# Building a minibinder around a phenylalanine of YyaB

Let us begin with a phenylalanine. It sat on a strand near the end of our target, the uncharacterized Bacillus subtilis protein YyaB, and both helices of an 87-residue minibinder leaned against it. All structures and outcomes here were model predictions, with no experiment behind them.

The target: MVYQTKRDVPVTLMIVFLILLIQADAIVPFVLGNMRVSGWIIFILLTLLNGLIIWSFIDLKYVLKEHHLIIKAGLIKHQIPYENIDKVVQKKKLWSGFRLIGSRHAITIYYQGGWGHAVISPQKSEEFIHKLKEKNSNIIIFTKSK

The starting binder: QHHHLHSSSEYLRKKIEIKAKLRALQGRDQDLQARKAAHEARKAAAGGEDEEAFKKEEEALDEEEDEIDEALDELNEEDKELAKLAA

This is the structural model for those sequences.
């Protein structure tokens, strides 16, 4: 089962602005007349970096496999076995600092190993959490009404 | 020579203790969410009557929610510290 990420307007605008700034930096030396091989190498690297950023942002999704959760963003693929997931938390206070920018549907998955936790924002968070509980009934769930 | 066996046994014991506390806290949270839902239903049915009483109840429910969130944060920090000891 594949869940797409929620994309907030402020966060999306910040990403678009970053991409435009990086591309402008890549072009500026050529506008100033620097056509050396080093200028072309830098341009290609920055354009590739922009491509990866765009791909990662567009390809951000959460895949529920039979035995593990996959968090995929472009080239980045992180797998979390359901048996390693301890708890899933959605707290009101966690969002006080991000209420002006973020989404109330973001959740934190705590698991054994690796980074220990992952903050994700699946589009159908209630259904996503329900499916996780189906995969591992021992997951402790803290969700808010509303 | 020192306490690797004690550390492994202590880690497991503490992990079980934290998980038990988390399950107890989850029970409190589920009860709170049910009480908040009932409060909203009673508030909607009242149609604006007794607004001050409902506001006072909302404040009490919000305060208990803050207490639960703080307790959850403390348990998460304990769990994080325990993971460092196991590393």
């Amino acid at each position: 089962m594949v869940y797409q990420t929620k994309r907030d307007v402020p966060v999306t605008l910040m990403i678009v602005f970053l991409i435009l700034l990086i591309q402008a930096d890549a072009i500026v030396p050529f506008v100033l007349g620097n056509m050396r091989v080093s200028g072309w190498i830098i341009f290609i690297l920055l354009t590739l970096l922009n491509g990866l950023i765009i791909w990662s942002f567009i390809d951000l999704k959460y895949v529920l496999k039979e035995h593990h959760l996959i968090i995929k963003a472009g080239l980045i693929k992180h797998q979390i076995p359901y048996e390693n997931i301890d708890k899933v938390v959605q707290k009101k206070k966690l969002w006080s600092g991000f209420r002006l920018i973020g989404s109330r549907h973001a959740i934190t998955i705590y698991y054994q190993g690796g980074w220990g936790h992952a903050v994700i924002s699946p589009q159908k968070s209630e259904e996503f959490i329900h499916k996780l509980k189906e995969k591992n009934s021992n997951i402790i769930i803290f969700t808010k009404s509303k | 020579q020192h306490h690797h066996l004690h550390s492994s046994s202590e880690y497991l014991r503490k992990k079980i203790e934290i998980k038990a506390k988390l399950r107890a806290l989850q029970g409190r949270d589920q009860d709170l969410q049910a009480r908040k839902a009932a409060h909203e239903a009673r508030k909607a049915a009242a149609g604006g009557e007794d607004e001050e009483a409902f506001k006072k109840e909302e404040e009490a429910l919000d305060e208990e929610e803050d207490e639960i969130d703080e307790a959850l944060d403390e348990l998460n920090e304990e769990d994080k510290e325990l993971a460092k000891l196991a590393a």

That phenylalanine was the target's Phe142, surrounded by the binder's Leu22, Leu25, Gln26 and Asp29 from the first helix and Leu72 from the second. Farther out, binder carboxylates paired with target lysines. A script chose mutations in the binder, and each candidate was compared with the parent sequence, meaning the best design so far.

## 1. D29N and Q33M

In the first helix, binder Asp29 packed against target Phe142 and formed a salt bridge with target Lys144. Binder Gln33 touched that lysine and hydrogen-bonded to target Ser145. For this binder, the mutations were predicted to be binding-neutral, and neither was kept. Asn29 hydrogen-bonded to the target's Lys144 and Thr143 backbone, while Met33 retained only the packing. Gains and losses may have cancelled.

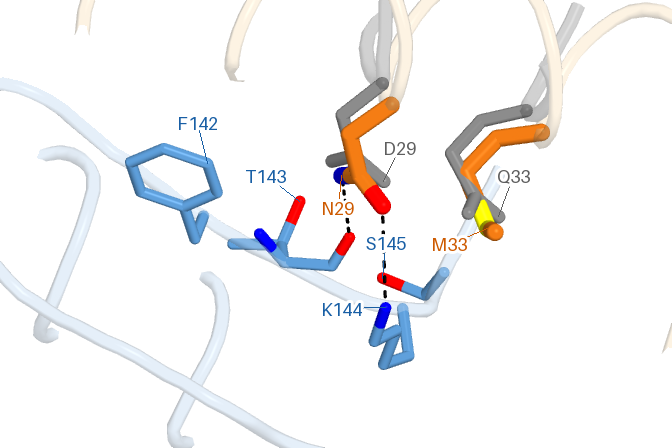
D29N and Q33M, with old side chains in gray, new ones in orange, and target Phe142, Thr143, Lys144 and Ser145 in blue. Dashes in these pictures mark polar contacts in a single prediction; a bond that most other predictions lack is treated as absent in the text.

## 2. Q26E, Q33M and K36M

Binder Gln26 lay across target Ile140 and Phe142, bonding to the Ile141 backbone between them. Binder Gln33 bonded to target Ser145, which binder Lys36 just grazed. Given these mutations, the model expected diminished binding. It could not place the binder reliably, so no contacts explained why.

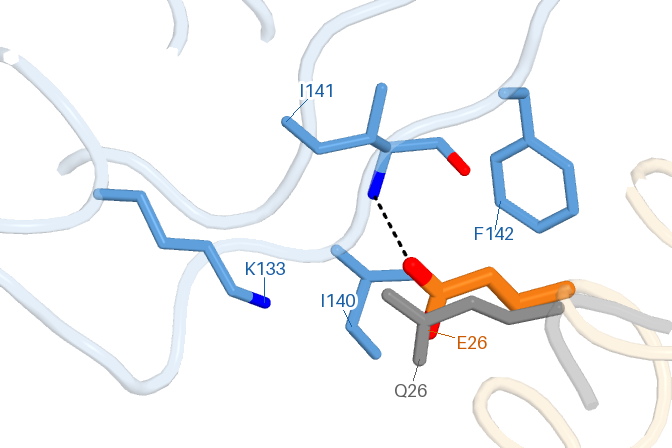
Q26E beside target Lys133, Ile140, Ile141 and Phe142.

## 3. Q33M and K36M

This candidate replaced only the binder's Gln33 and Lys36, both neighbours of target Ser145. The modelled complex was likely looser than with the parent sequence. Its geometry was uncertain, but Q26E was evidently not needed for a loss. Perhaps the methionines gave up polar contacts without compensation in this background.

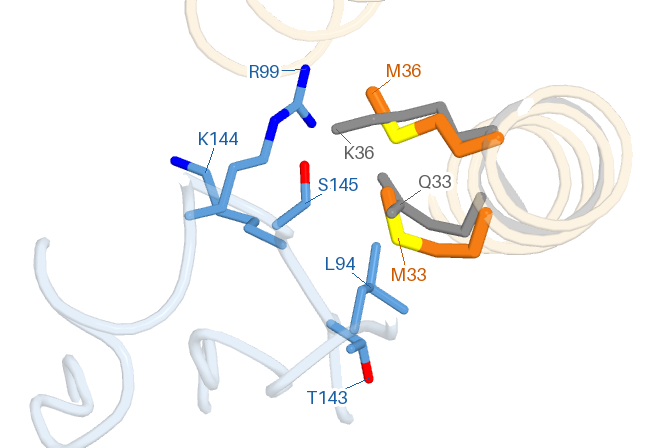
Q33M and K36M near target Leu94, Arg99, Lys144 and Ser145, with the old binder superimposed on the new pose.

## 4. Q26Y and Q33L

Both binder glutamines had hydrogen-bonded to the target backbone, at Ile141 and Ser145. Replacing them was predicted to hinder binding, and no dependable arrangement emerged. A leucine side chain cannot hydrogen-bond, and tyrosine needs more room, so either could have been responsible.

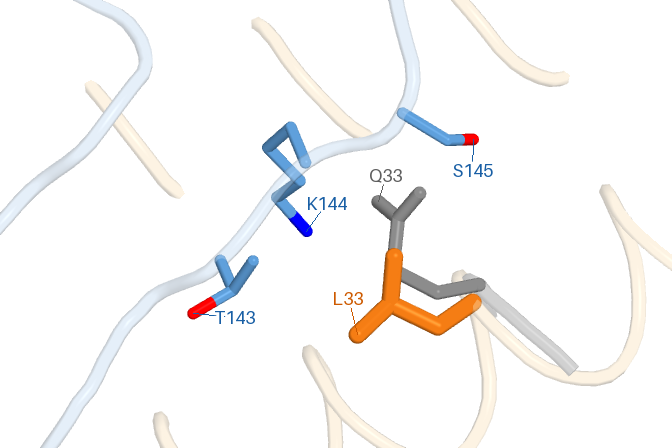
Q33L beside target Thr143, Lys144 and Ser145.

## 5. D29N and K36M

Recall that binder Asp29 met target Phe142 and Lys144, while binder Lys36 hardly reached target Ser145. Given this pair, the model expected slightly improved binding, and the candidate became the parent sequence. Asn29 stayed against the ring and exchanged the salt bridge for a bond to the target's Thr143 backbone, while Met36 found no lasting partner. An amide can donate hydrogen bonds as well as accept them, which may suit an exposed strand.

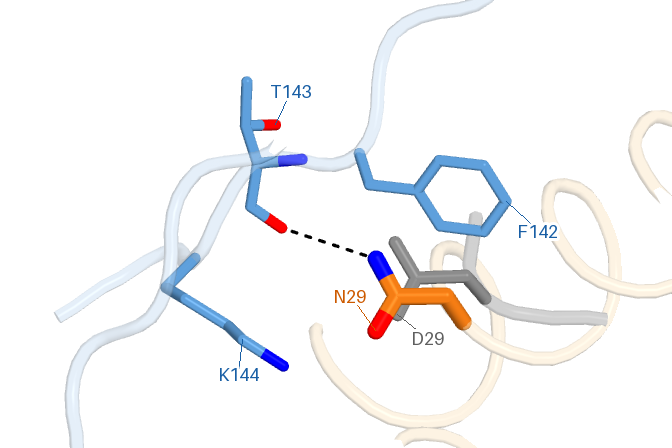
D29N beside target Phe142, Thr143 and Lys144.

## 6. S9G and N29D

Binder Ser9 had no regular partner, whereas binder Asn29 met the target's Phe142 and Thr143 backbone. The mutant complex was predicted to be looser, with its placement unresolved. Restoring aspartate may have cost the backbone bond, but glycine also tends to destabilize helices, and the two effects could not be separated.

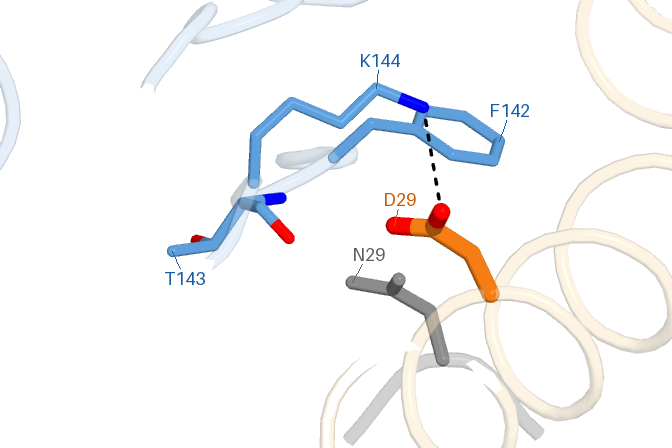
N29D beside target Phe142, Thr143 and Lys144.

## 7. Q26E, L32V and Q33M

Binder Gln26 spanned target Ile140 to Phe142, binder Gln33 met target Lys144 and Ser145, and binder Leu32 made no sustained contact. For this binder, the mutations were predicted to help binding, and all were carried forward.

The binder shifted. Its Glu26 preserved the glutamine's contacts, its Met33 and Met36 both packed against target Ser145, and its Arg23 and Glu65 gained bonds to the target backbone at Asn138 and Ser145. Notice that candidate 2 differed only in lacking Asn29 and Val32. The other mutations apparently depended on that context.

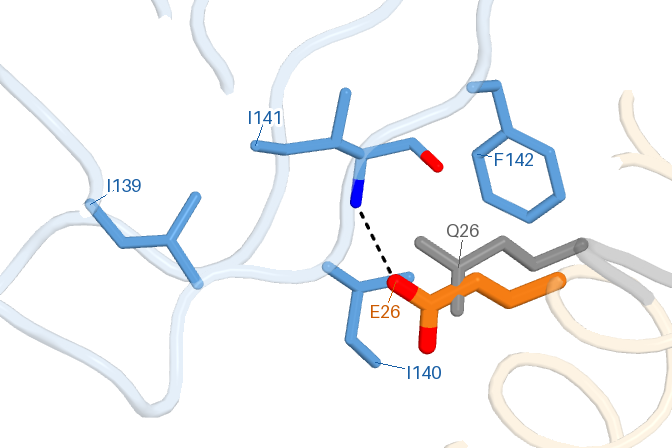
Q26E along target Ile139, Ile140, Ile141 and Phe142.

## 8. K56A and E63A

In the second helix, neither binder Lys56 nor Glu63 consistently touched the target. Given alanines there, the model expected essentially unaltered binding, and the parent sequence stayed. The alanines found no partners either, which probably explained the indifference.

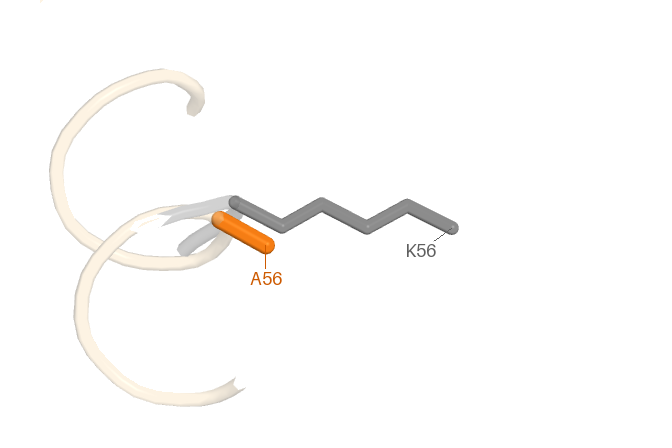
K56A, with no target residue near enough to draw.

## 9. D73E, K84A and L85N

Binder Asp73 now only brushed target Lys91, and the binder's Lys84 and Leu85 were unengaged. The computed complex was likely no tighter or looser, so the mutations were dropped. None of the new side chains held the target, and salt bridges gained elsewhere, to target Lys92 and Lys146, brought no evident benefit.

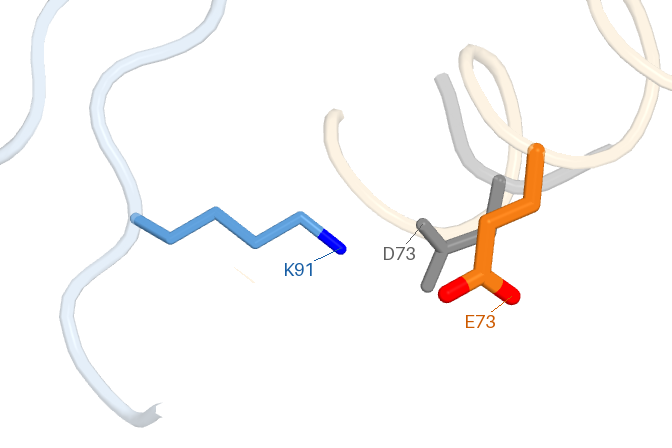
D73E near target Lys91.

## 10. L12F and L75I

These binder leucines, one on each helix, had no persistent target contacts. Their replacement was predicted to be binding-neutral and was not retained. The new residues stayed out of the interface too. The binder's amino terminus picked up contacts with target Glu83 and Gln112, but chain ends are often mobile and may contribute little.

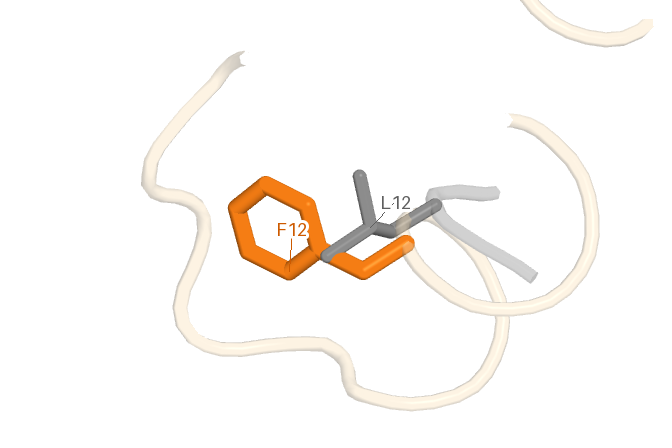
L12F, with no target residue within drawing distance.

## 11. E26Q, M33Q and M36K

Here three starting residues returned. Binder Glu26 had covered target Ile140 to Phe142, while both binder methionines touched target Ser145. Given the reversions, the model expected diminished binding. Gln26 kept the same contacts and Gln33 bonded to the serine, but Lys36 scarcely reached it, and binder Arg23 and Glu65 lost their backbone bonds. The replaced residues may have helped position those other side chains.

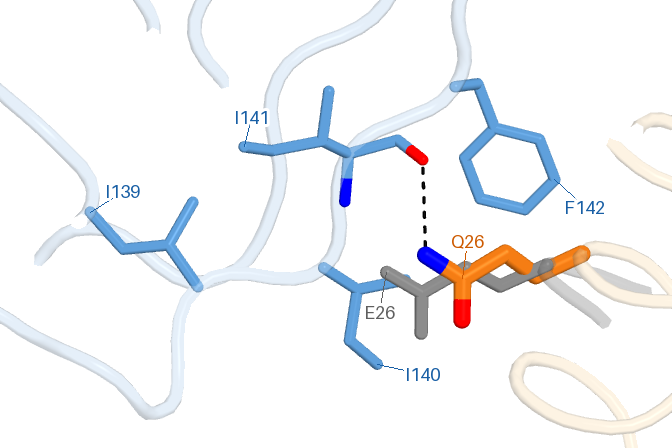
E26Q along target Ile139, Ile140, Ile141 and Phe142.

## 12. N29Q and N76H

Binder Asn29 bonded to the target's Thr143 backbone, and binder Asn76 to target Lys87 and Tyr110. With both replaced, the predicted complex was far looser than with the parent sequence. No trustworthy pose remained. Larger side chains may have spoiled a closely spaced hydrogen bond at either site.

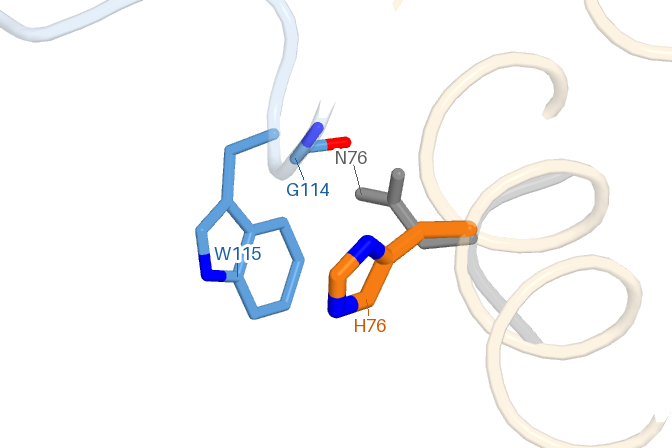
N76H near target Gly114 and Trp115, with the old binder overlaid on the new pose.

## 13. E26Q, D73E and N76H

Binder Glu26 lay along the Phe142 strand, binder Asp73 grazed target Lys91, and binder Asn76 held target Lys87 and Tyr110. Together, the mutations were computed to be binding-neutral, leaving the parent sequence in place. The pose moved, yet Gln26 maintained the strand contacts, while Glu73 had no partner and His76 only skimmed the tyrosine. Since histidine was tolerated here, N29Q became the likelier culprit in candidate 12.

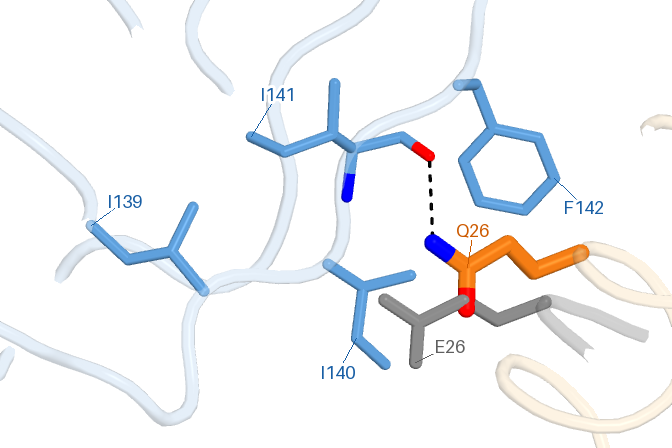
E26Q beside target Ile140, Ile141 and Phe142.

## 14. E26R and L72M

The binder's Glu26 and Leu72 pressed on target Phe142 from different helices, with the leucine also touching target Val89. Given these mutations, the model expected greatly diminished binding and settled on no clear pose. Reversing a charge and lengthening both side chains may have disrupted the fit around the ring.

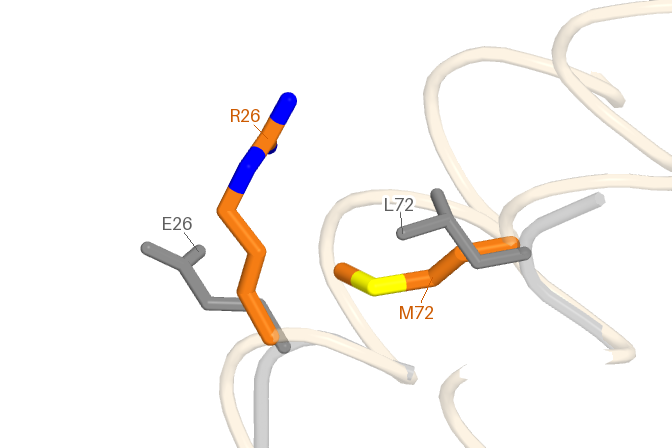
A close view of E26R and L72M, with the old binder superimposed on the new pose.

## 15. K19M and D69N

Binder Lys19 made glancing contact with target Ile140, and binder Asp69 formed a salt bridge with target Lys144. The modelled complex was likely tighter, and this candidate became the parent sequence.

Met19 packed against target Ile140 and Asp86, and binder Lys15 gained a salt bridge to that aspartate. Asn69 still rested against the target lysine, while binder Met33 moved onto target Leu94 and Thr143. Better hydrophobic coverage plausibly outweighed the lost charge pair, although neither mutation was tested alone.

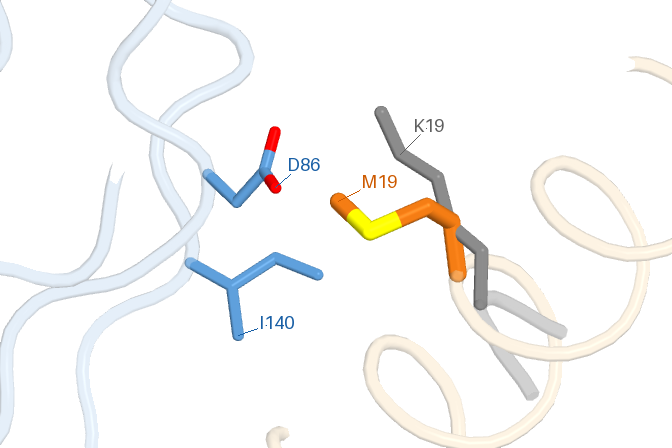
K19M beside target Asp86 and Ile140.

## 16. M19F and E40Y

Binder Met19 covered target Asp86 and Ile140. Binder Glu40 lay against the target loop at Trp95 and Ser96, hydrogen-bonding to the serine. For this binder, the two aromatics were predicted to hinder binding severely. Without a credible pose, the cause stayed uncertain, but rigid rings may not have fitted where flexible chains had.

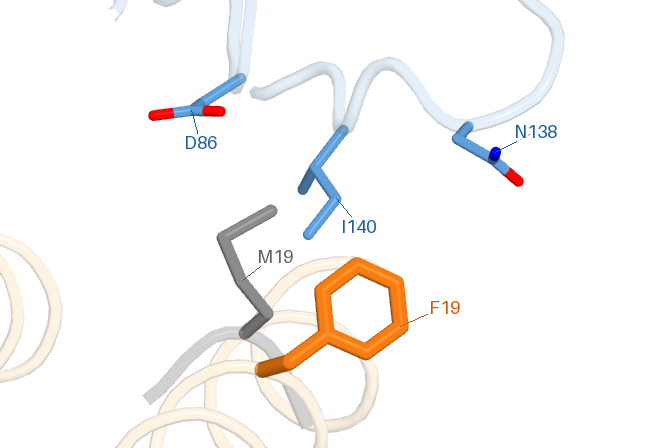
M19F near target Asp86, Asn138 and Ile140.

## 17. M19R and N69T

Again binder Met19 started against target Asp86 and Ile140, with binder Asn69 against target Lys144. Given these mutations, the model expected roughly unaltered binding, and they were not adopted. Arg19 still touched the isoleucine and bonded to the target backbone at Asp86 and Asn138, while Thr69 hardly reached the lysine. Arginine's long, flexible stem could apparently stand in for methionine.

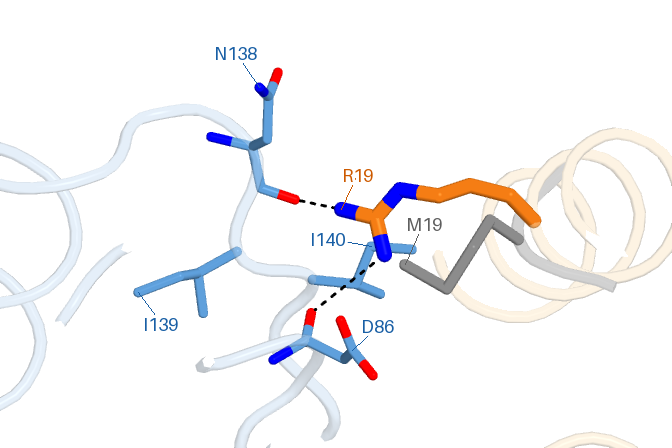
M19R among target Asp86, Asn138, Ile139 and Ile140.

## 18. N29H and M36I

Binder Asn29 held target Phe142 and Thr143, and binder Met36 now nestled against target Leu94 and Trp95. The complex bearing both mutations was predicted to be much looser, and its geometry was unresolved. Histidine may have missed the backbone bond, or the shorter, branched isoleucine may have fitted the loop poorly.

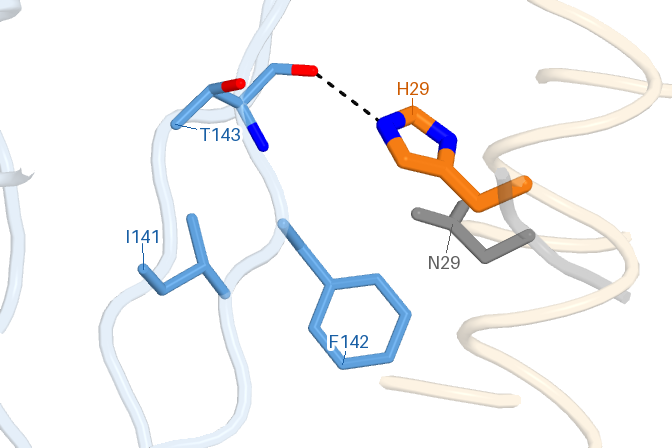
N29H beside target Ile141, Phe142 and Thr143.

## 19. E26Q and M33Q

Binder Glu26 still spanned target Ile140 to Phe142, and binder Met33 touched target Leu94 and Thr143. Restoring the glutamines was predicted to hinder binding greatly. Gln26 kept its contacts, whereas Gln33 bonded to the threonine's backbone but left the leucine, and binder His39 and Glu40 lost their packing against target Trp95. Because candidate 13 had tolerated E26Q, losing the methionine seemed the likelier cause.

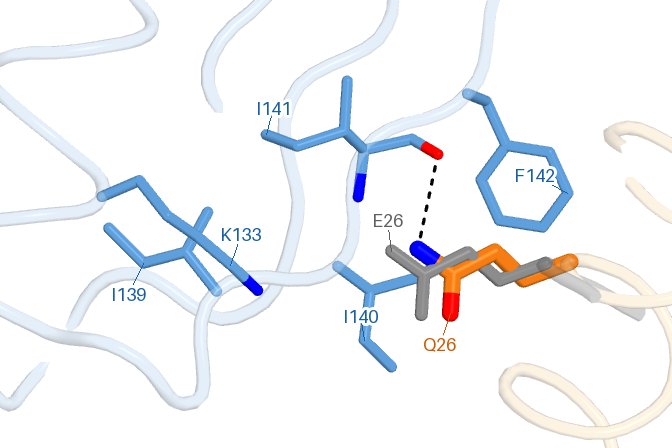
E26Q near target Lys133, Ile140, Ile141 and Phe142.

## What this target wanted from a binder

The best design was candidate 15, carrying K19M, Q26E, D29N, L32V, Q33M, K36M and D69N. It was predicted to bind far better than the starting binder, with moderate confidence in its interface.

Its sequence: QHHHLHSSSEYLRKKIEIMAKLRALEGRNQDVMARMAAHEARKAAAGGEDEEAFKKEEEALDEEEDEINEALDELNEEDKELAKLAA

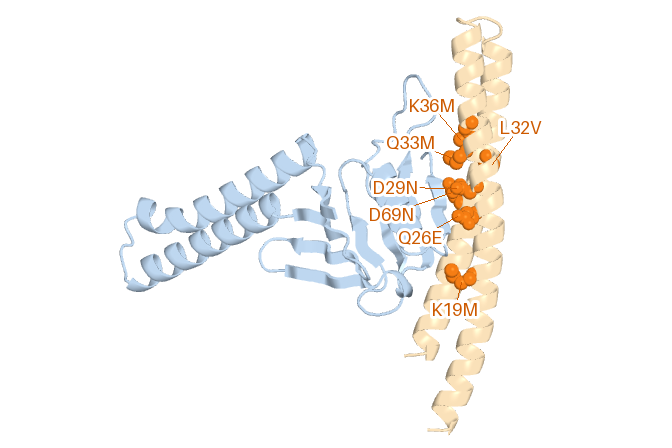
The final complex, with the target pale blue, the binder pale orange, and side chains changed from the start as orange spheres.

So we return to target Phe142. The predictions favored enclosing it with the binder's Leu22, Leu25 and Leu72, while polar side chains bonded to the neighbouring backbone: glutamate or perhaps glutamine at binder position 26, and asparagine at 29.

On one side, they favored methionine or arginine at binder position 19, covering target Ile140. On the other, they favored methionines at binder positions 33 and 36, against the target's Leu94 and Trp95 loop, with binder Glu40 bonding to target Ser96. Those methionines fared well only alongside binder Asn29.

The predictions disfavored candidates with tyrosine or arginine at binder position 26, glutamine or histidine at 29, or aromatics at both 19 and 40, though mutations always came in groups and individual blame remained an inference. Changes confined to positions outside the interface made little difference. Above all, the predictions favored backbone hydrogen bonds along the target strand, flanked by flexible hydrophobic packing.